Nanobody substitutions against a Solanaceae SKP1-like protein

The binder covers a patch of the SKP1-like protein where a helical surface lies beside a β-strand. The helices present a mixture of hydrophobic and charged side chains, and the strand offers backbone groups for hydrogen bonding. All structures and binding effects here are computed predictions, not measurements.

Target sequence: MASTTEQKKMLILKSSNGDEFEIEESVAVQSITIKNMVEDDYTIIPLPNVDTQTLIKITEYMMKHAVEKTNTNEEEIETFDKEFVNGKSYRDLFELILAANYLDIKDLLDLLCQSIADRIKNKSANAVKKIFNITSDYSTEEEEEKIQVSERQSEGSQHFQSLSEIAR

Starting nanobody (VHH): EVQLVESGGGLVQPGGSLTLSCAASGFTFSLYAMAWYRQAPGKKRELVAGVDSEGGTEYMDSVKGRFTISRDNAKNSVYLQMNSLRAEDTAVYYCAAKLPGLRTFNYWGQGTLVTVSS

Predicted complex (target, then binder):
Amino acid sequence: MASTTEQKKMLILKSSNGDEFEIEESVAVQSITIKNMVEDDYTIIPLPNVDTQTLIKITEYMMKHAVEKTNTNEEEIETFDKEFVNGKSYRDLFELILAANYLDIKDLLDLLCQSIADRIKNKSANAVKKIFNITSDYSTEEEEEKIQVSERQSEGSQHFQSLSEIAR
Amino acid sequence: EVQLVESGGGLVQPGGSLTLSCAASGFTFSLYAMAWYRQAPGKKRELVAGVDSEGGTEYMDSVKGRFTISRDNAKNSVYLQMNSLRAEDTAVYYCAAKLPGLRTFNYWGQGTLVTVSS
């Protein structure tokens, strides 16, 4: 019986758009959702809640964080994480948060939520409510301008009771 | 925002040499396979050379021994050294990037024209 080079176990991730991504199991099990499917003997893993562009970004994250694969040092990972969240719109970050939550990638979810928290920490409760209700393709600068206009309007009205209710 | 920006194209005589460059931004360059494609007028676009994330290379048969692809992860750049150029090498050359696991290249540059005239 001839010994062959061990092949790395590969999975197929299928996006909501039907695009297929071949990925090493060792990389993909950073997602507990995927890990559970692998334990149930799935090798083709449909991800109906994750579109192709979101899955590309998730896959980049998982590949960079796979210690066994890259020999990546801790400083390089910290730089990657910072760049990963910088420059993304609120809409992009919310889409990634939904995907990270569905895939149960805790470290990614924490990174994304912290990025949102950092951006909103000095904003009024009414502005924060509008951020979470935004479903537009506006750029980050346009989103910030819209939020700042909302804050000025809130200051010119009887919003104390409303802001208190939202903040609860 | 992803950008692939080619440069280095131009007019060259048969037997001459050119170096094409492609500067990349907006994605994790070291994870991607990089390639050069070309398209001559009236022809389909064809793979010229590729380099994977680990430095492994491949070439179309007609350019083997004449062209060399290389990458520099520190500069987020990929290069195509073209030697012993022939008239049939005349084409628009495109830089492309692919995340491993995908079947098709997912980012493309705008192209740079190489003309080999006798």
């Amino acid at each position: 019986m001839a010994s062959t080079t061990e092949q790395k176990k590969m999975l197929i991730l299928k996006s909501s758009n039907g695009d297929e991504f071949e990925i090493e199991e060792s990389v993909a099990v950073q997602s507990i959702t995927i890990k559970n499917m692998v334990e149930d003997d799935y090798t083709i893993i449909p991800l109906p809640n994750v579109d192709t562009q979101t899955l590309i970004k998730i896959t980049e994250y998982m590949m960079k964080h796979a210690v066994e694969k890259t020999n990546t040092n801790e400083e390089e990972i910290e730089t990657f994480d910072k760049e990963f969240v910088n420059g993304k719109s609120y809409r992009d970050l919310f889409e990634l948060i939904l995907a990270a939550n569905y895939l149960d990638i805790k470290d990614l979810l924490d990174l994304l939520c912290q990025s949102i928290a950092d951006r909103i920490k000095n904003k009024s409760a009414n502005a924060v409510k509008k951020i979470f209700n935004i479903t537009s393709d506006y750029s980050t600068e346009e989103e910030e301008e819209k939020i700042q206009v909302s804050e000025r309007q809130s200051e010119g009205s009887q919003h104390f009771q409303s802001l208190s209710e939202i903040a609860r | 925002e992803v950008q692939l920006v080619e440069s280095g194209g131009g007019l060259v005589q048969p037997g001459g040499s050119l170096t094409l460059s492609c500067a990349a931004s907006g994605f994790t360059f070291s994870l991607y396979a990089m390639a050069w494609y070309r398209q001559a007028p009236g022809k389909k676009r064809e793979l010229v050379a590729g380099v994977d994330s680990e430095g492994g290379t491949e070439y179309m048969d007609s350019v083997k021994g004449r062209f060399t692809i290389s990458r520099d992860n520190a500069k987020n750049s990929v290069y195509l050294q073209m030697n012993s150029l022939r008239a049939e090498d005349t084409a628009v050359y495109y830089c492309a990037a692919k995340l491993p696991g995908l079947r098709t290249f997912n980012y493309w540059g705008q192209g740079t024209l190489v003309t080999v005239s006798s």

Numbering is sequential along each chain, and residues belong to the binder unless assigned to the target. Initially, CDR1 sits around target Glu60, while CDR3 reaches from that helix to the target strand at Glu20, Phe21 and Glu22. Each mutant is made from, and compared with, the working design, the best so far.

1. p.Ser30Phe/p.Pro100Leu/p.Gly101Ile. Ser30 in CDR1 grazes target Lys64. In CDR3, Pro100 brushes target Glu22 and Met63, and Gly101 makes a backbone-to-backbone hydrogen bond with target Glu22. Predicted affinity falls sharply. No reliable pose emerges, perhaps because the larger side chains crowd the interface or reshape CDR3.

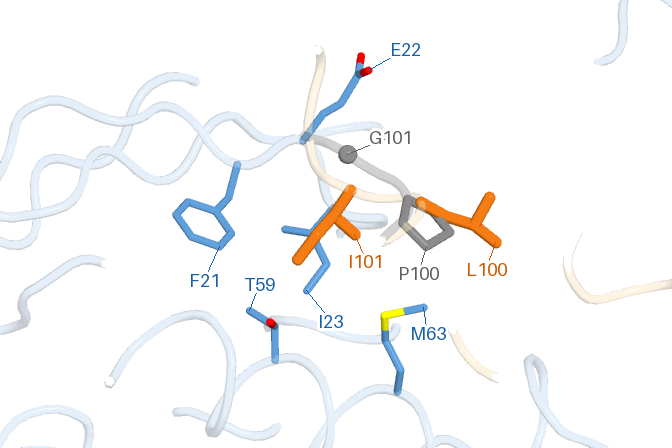
Close-up of p.Pro100Leu/p.Gly101Ile, with old side chains gray, new ones orange, and target residues including Phe21, Glu22 and Met63 blue. Each close-up shows one of several predicted models, with close polar atoms joined by dashes; some don't hold up in repeat predictions, and the text doesn't count them.

2. p.Tyr32Gly/p.Leu99Thr/p.Pro100Ile. Tyr32 in CDR1 lies against target Glu60 and hydrogen-bonds to it. Leu99 in CDR3 contacts target Ile56, Glu60 and Met63, while Pro100 skims target Glu22 and Met63. The calculation strongly disfavors this mutant and cannot place it with confidence. Removing a ring and shortening the leucine plausibly strips hydrophobic cover from the helix.

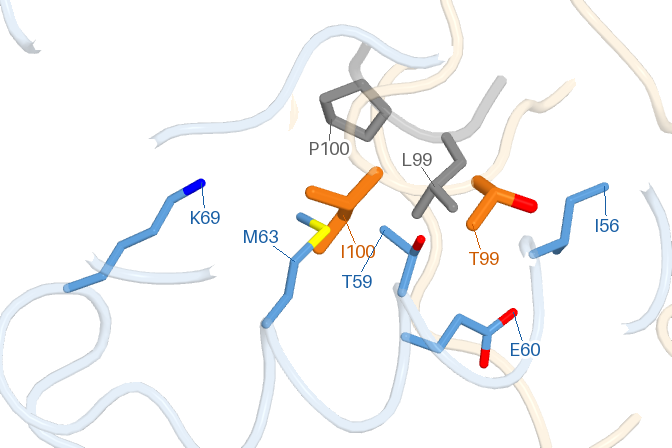
p.Leu99Thr/p.Pro100Ile overlaid on the earlier pose, with target Ile56, Glu60 and Met63.

3. p.Leu31Phe/p.Tyr32Phe. Leu31 in CDR1 rests on target Glu60 and Met63, and Tyr32 contacts and hydrogen-bonds to the same glutamate. Predicted affinity rises markedly, and both substitutions enter the working design. Phe31 keeps the leucine's partners and adds target Lys64, while Phe32 trades target Glu60 for Ile56. Better nonpolar coverage of the helix may outweigh the lost hydrogen bond, even though Thr28 also leaves target Phe80 and Leu99 leaves target Met63. Neither phenylalanine can be credited alone.

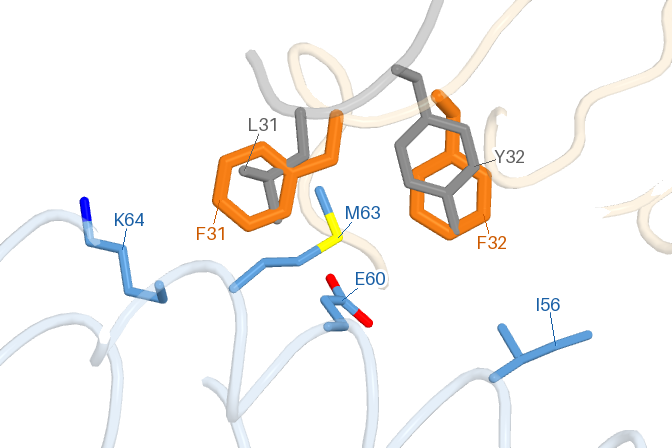
p.Leu31Phe/p.Tyr32Phe with target Ile56, Glu60, Met63 and Lys64.

4. p.Gly101Arg/p.Leu102Lys. Gly101 pairs with the backbone of target Glu22, and its CDR3 neighbor Leu102 lies against target Phe21 and Ile56. The pair is heavily disfavored by the calculation, leaving no dependable pose. Although the strand is acidic, long charged side chains may be costly to bury beside its phenylalanine.

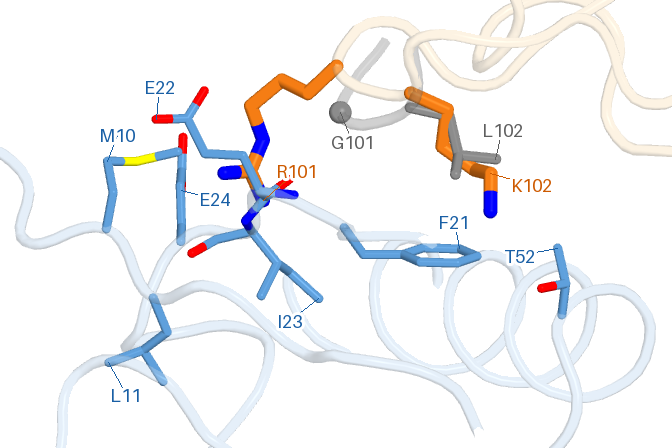
p.Gly101Arg/p.Leu102Lys superimposed on the earlier pose, with target Phe21, Glu22 and Glu24.

5. p.Gly101Asp/p.Leu102Ile. These again replace the glycine bonded to target Glu22 and the leucine touching target Phe21 and Ile56. Predicted affinity falls steeply, and the binder's placement becomes uncertain. Aspartate could be repelled by the strand's acidic residues, though an effect of isoleucine's different shape cannot be excluded.

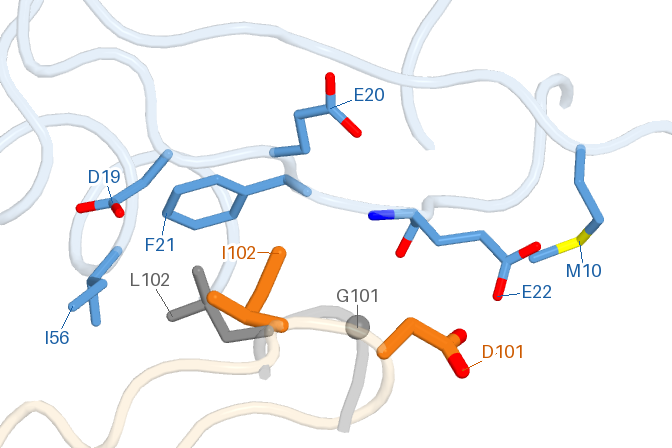
p.Gly101Asp/p.Leu102Ile laid over the earlier pose, with target Glu20, Phe21 and Glu22.

6. p.Leu99Met/p.Tyr107Phe. Leu99 sits against target Ile56 and Thr59, and Tyr107, at the end of CDR3, lightly touches target Gln53 and Ile56. The result is a large fall in predicted affinity, with no trustworthy pose. Both changes are conservative, which suggests that leucine's branched shape, the tyrosine hydroxyl, or both matter here.

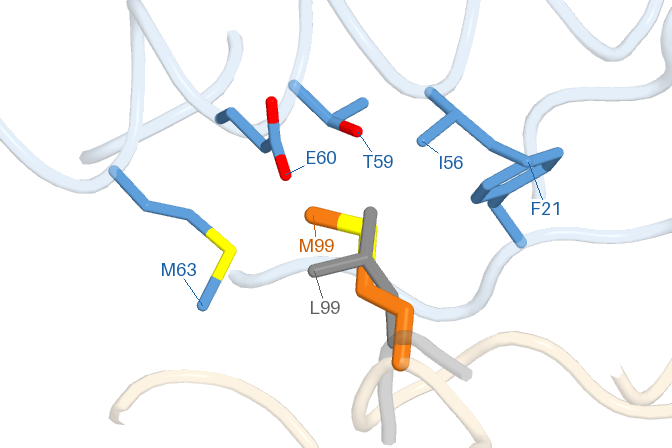
p.Leu99Met with target Phe21, Ile56 and Thr59.

7. p.Phe31Leu/p.Phe32Tyr/p.Ser53Asp. Phe31 spans target Glu60, Met63 and Lys64, Phe32 meets target Ile56, and Ser53 in CDR2 has no stable partner. The calculation disfavors the mutant by a wide margin. Leu31 and Tyr32 both settle on target Glu60, the tyrosine hydrogen bond returns, and Thr28 regains target Phe80. Those contacts appear to be a poor exchange for the phenylalanines' broader coverage, although Asp53 could contribute despite making no steady contact.

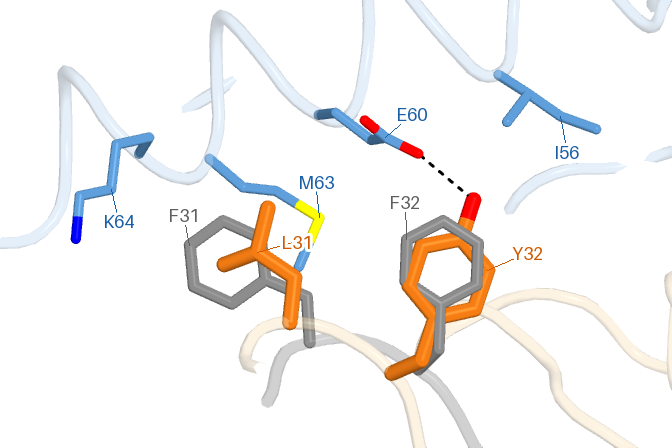
p.Phe31Leu/p.Phe32Tyr with target Ile56, Glu60, Met63 and Lys64.

8. p.Phe31Ile/p.Gly55Ser. The Phe31 ring covers target Glu60, Met63 and Lys64, whereas Gly55 in CDR2 makes no lasting contact. Predicted affinity falls far below that of the working design, and no convincing complex forms. A shorter, β-branched isoleucine may fail to cover the same stretch of helix, but an indirect effect of Ser55 remains possible.

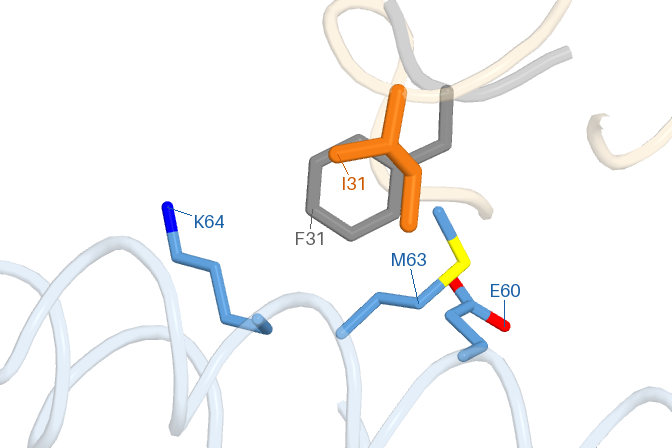
p.Phe31Ile with target Glu60, Met63 and Lys64.

9. p.Thr28His/p.Phe32Tyr/p.Gly101Gln. Thr28 in CDR1 lies against target Glu60, with backbone and side-chain hydrogen bonds to it. Phe32 touches target Ile56, and Gly101 bonds to target Glu22. This combination is disfavored by the calculation. His28 moves to target Lys64 and Phe80, and Tyr32 hydrogen-bonds to target Glu60. Gln101 keeps the backbone bond and adds packing against target Glu22, Ile23, Thr59 and Met63. The new contacts apparently do not repay the loss of those made by Thr28 and Phe32.

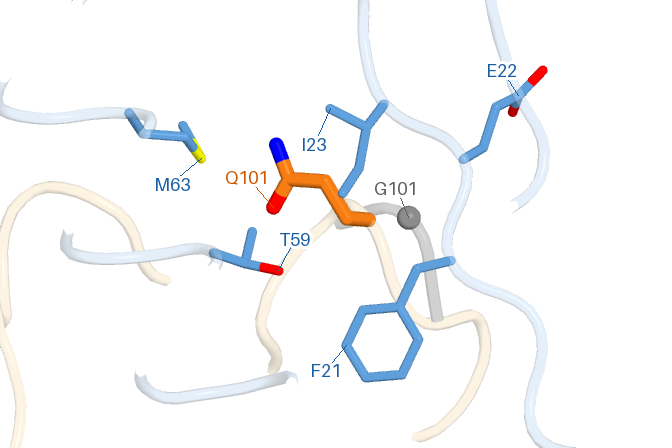
p.Gly101Gln with target Glu22, Ile23, Thr59 and Met63.

10. p.Phe32Leu/p.Gly101Lys. Phe32 leans on target Ile56 in the helix, and Gly101 holds the strand at target Glu22. Predicted affinity drops greatly, with no well-defined pose. The smaller leucine may lose reach while lysine brings charge into a close backbone contact, disturbing both sides of the site.

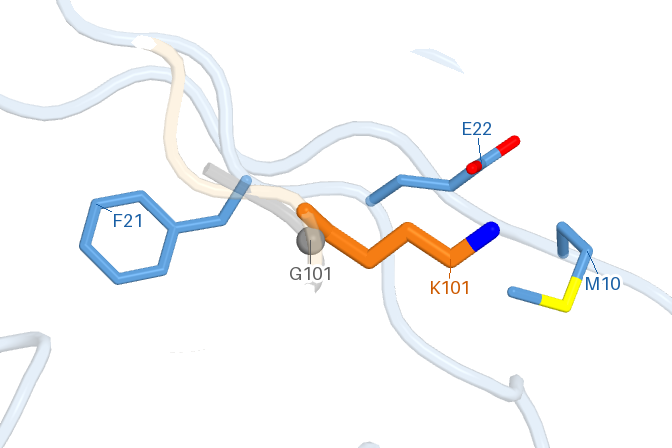
p.Gly101Lys overlaid on the earlier pose, with target Met10, Phe21 and Glu22.

11. p.Thr28Asn/p.Phe31Asn/p.Tyr107Val. Thr28 hydrogen-bonds to target Glu60, Phe31 covers target Glu60, Met63 and Lys64, and Tyr107 grazes target Gln53 and Ile56. The mutant is strongly disfavored by the calculation and has no reliable placement. Losing two aromatic surfaces is a plausible cause, though the change at position 28 may share the responsibility.

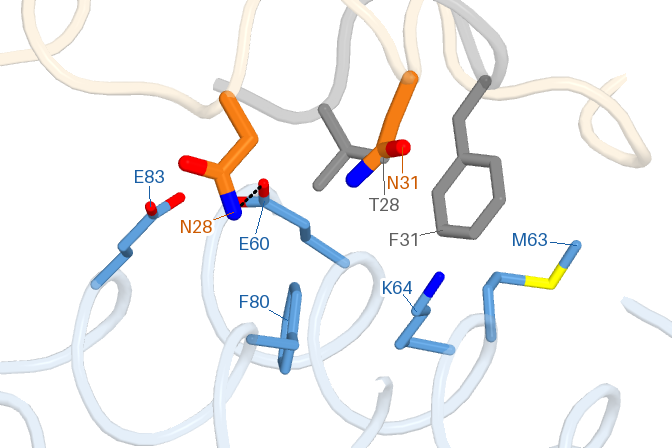
p.Thr28Asn/p.Phe31Asn with target Glu60, Met63, Lys64 and Phe80.

12. p.Ser53Thr/p.Leu102Val. Ser53 has no persistent contact, and Leu102 touches target Phe21 and Ile56. The calculation favors this mutant, which becomes the working design. Val102 retains only target Phe21, and Thr53 gains no steady partner, so the contacts do not explain the improvement.

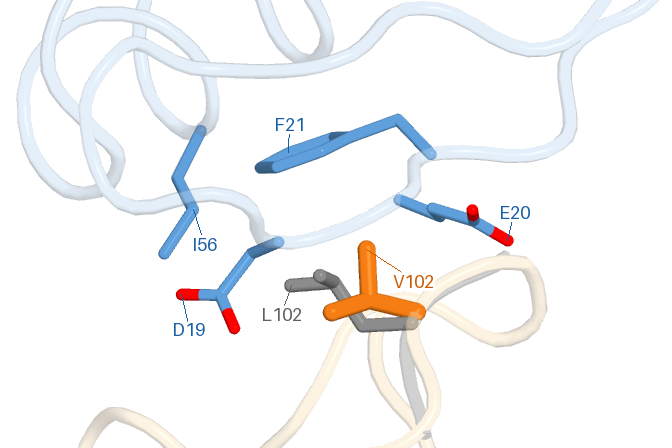
p.Leu102Val with target Glu20, Phe21 and Ile56.

13. p.Phe31Leu/p.Gly101Pro. Phe31 now rests on target Met63 and Lys64, and Gly101 still bonds to target Glu22. Predicted affinity falls. Leu31 keeps both partners, while Pro101 preserves the backbone bond and meets target Phe21, Thr59 and Met63. Elsewhere, Thr28 gains target Phe80, Phe32 gains target Glu60, Leu99 exchanges target Phe21 for Met63, and Tyr107 loses target Ile56. These shifts suggest that the loops sit less well despite the added packing.

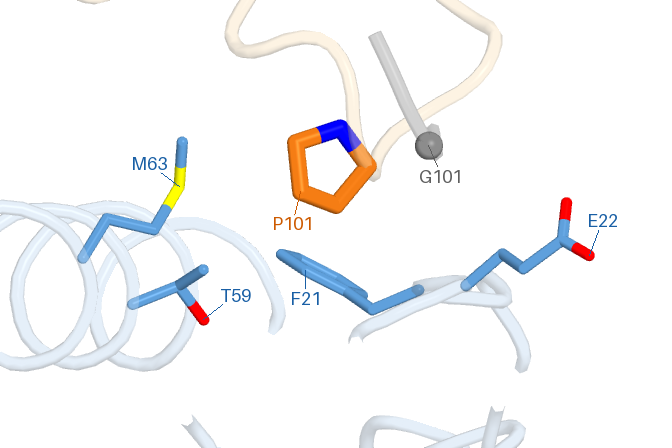
p.Gly101Pro with target Phe21, Glu22, Thr59 and Met63.

14. p.Val102Leu/p.Asn106Ala. Val102 contacts target Phe21, and Asn106 in CDR3 lies against target Ile56. The calculation disfavors the pair. Leu102 reaches both of these target residues, and Ala106 still touches the isoleucine. The result is consistent with a preference for valine at 102, but the contacts give no clear cause and the alanine may also matter.

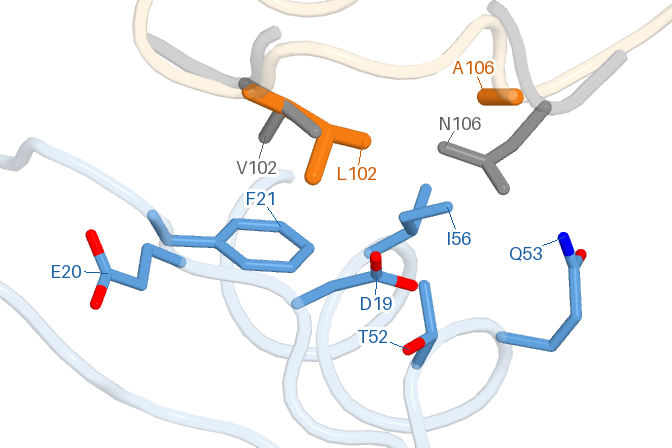
p.Val102Leu/p.Asn106Ala with target Phe21, Gln53 and Ile56.

15. p.Pro100Val/p.Arg103Lys/p.Phe105Tyr. In the current CDR3, Pro100 and Phe105 lack steady contacts, and Arg103 only brushes target Glu20. Predicted affinity rises, and all three substitutions are carried forward. Val100 now packs against target Met63, while Lys103 remains marginal at target Glu20 and Tyr105 has no stable partner. The new hydrophobic contact is a plausible contributor, although its effect is not isolated.

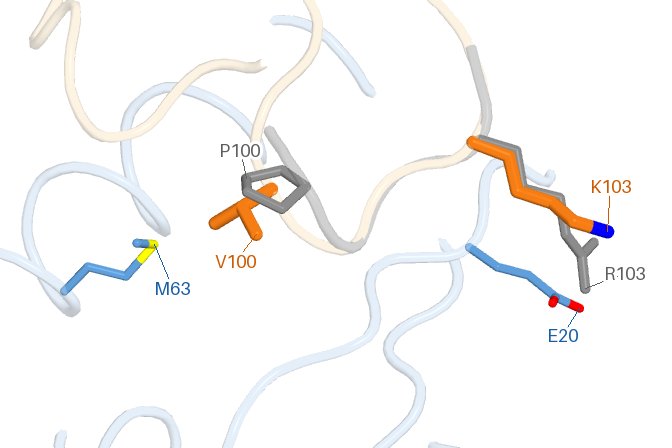
p.Pro100Val/p.Arg103Lys with target Glu20 and Met63.

16. p.Asn106Phe/p.Tyr107Phe. Asn106 and Tyr107 both rest against target Ile56. A steep fall in predicted affinity follows, and the pose is no longer dependable. A ring at 106 may crowd the helix, or the hydroxyl at 107 may be needed, as mutant 6 also allows.

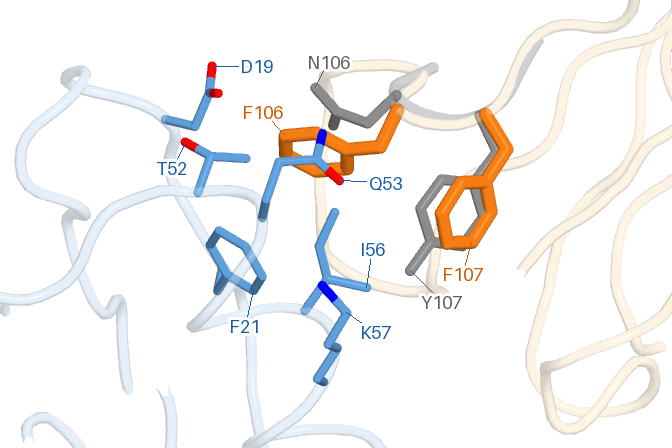
p.Asn106Phe/p.Tyr107Phe superimposed on the earlier pose, with target Gln53, Ile56 and Lys57.

The best design overall is mutant 15, which carries p.Leu31Phe/p.Tyr32Phe/p.Ser53Thr/p.Pro100Val/p.Leu102Val/p.Arg103Lys/p.Phe105Tyr. The calculation strongly favors it over the starting nanobody and models its interface with confidence.

Final sequence: EVQLVESGGGLVQPGGSLTLSCAASGFTFSFFAMAWYRQAPGKKRELVAGVDTEGGTEYMDSVKGRFTISRDNAKNSVYLQMNSLRAEDTAVYYCAAKLVGVKTYNYWGQGTLVTVSS

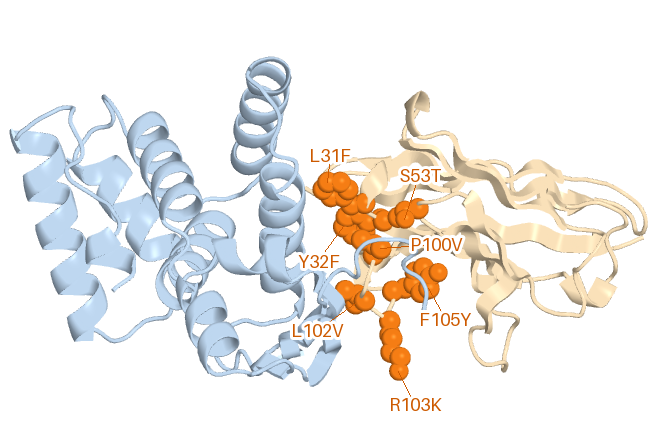
The whole final complex, with the target pale blue, the binder pale orange, and side chains that differ from the start as orange spheres.

On this target, the predictions favor hydrophobic coverage of the helix, held between two polar anchors. One anchor is Thr28, hydrogen-bonded to target Glu60, and the other is Gly101, paired with the backbone of target Glu22. Phenylalanines at 31 and 32 together cover target Ile56, Glu60, Met63 and Lys64. In CDR3, branched aliphatic side chains are preferred: Leu99 against target Phe21, Ile56 and Thr59, Val100 against target Met63, and Val102 against target Phe21. Asn106 and Tyr107 complete the packing around target Ile56.

The predictions disfavor mutants that shrink the CDR1 rings, restore tyrosine at 32, put lysine at 102, or replace Thr28, Leu99, Asn106 or Tyr107. Every mutant that replaces Gly101 also loses ground, and none with a charge there keeps a reliable pose. Because substitutions always come in groups, these preferences are inferences, but they point to preserving both anchors and choosing side chains for fit, since added contact alone does not ensure higher predicted affinity.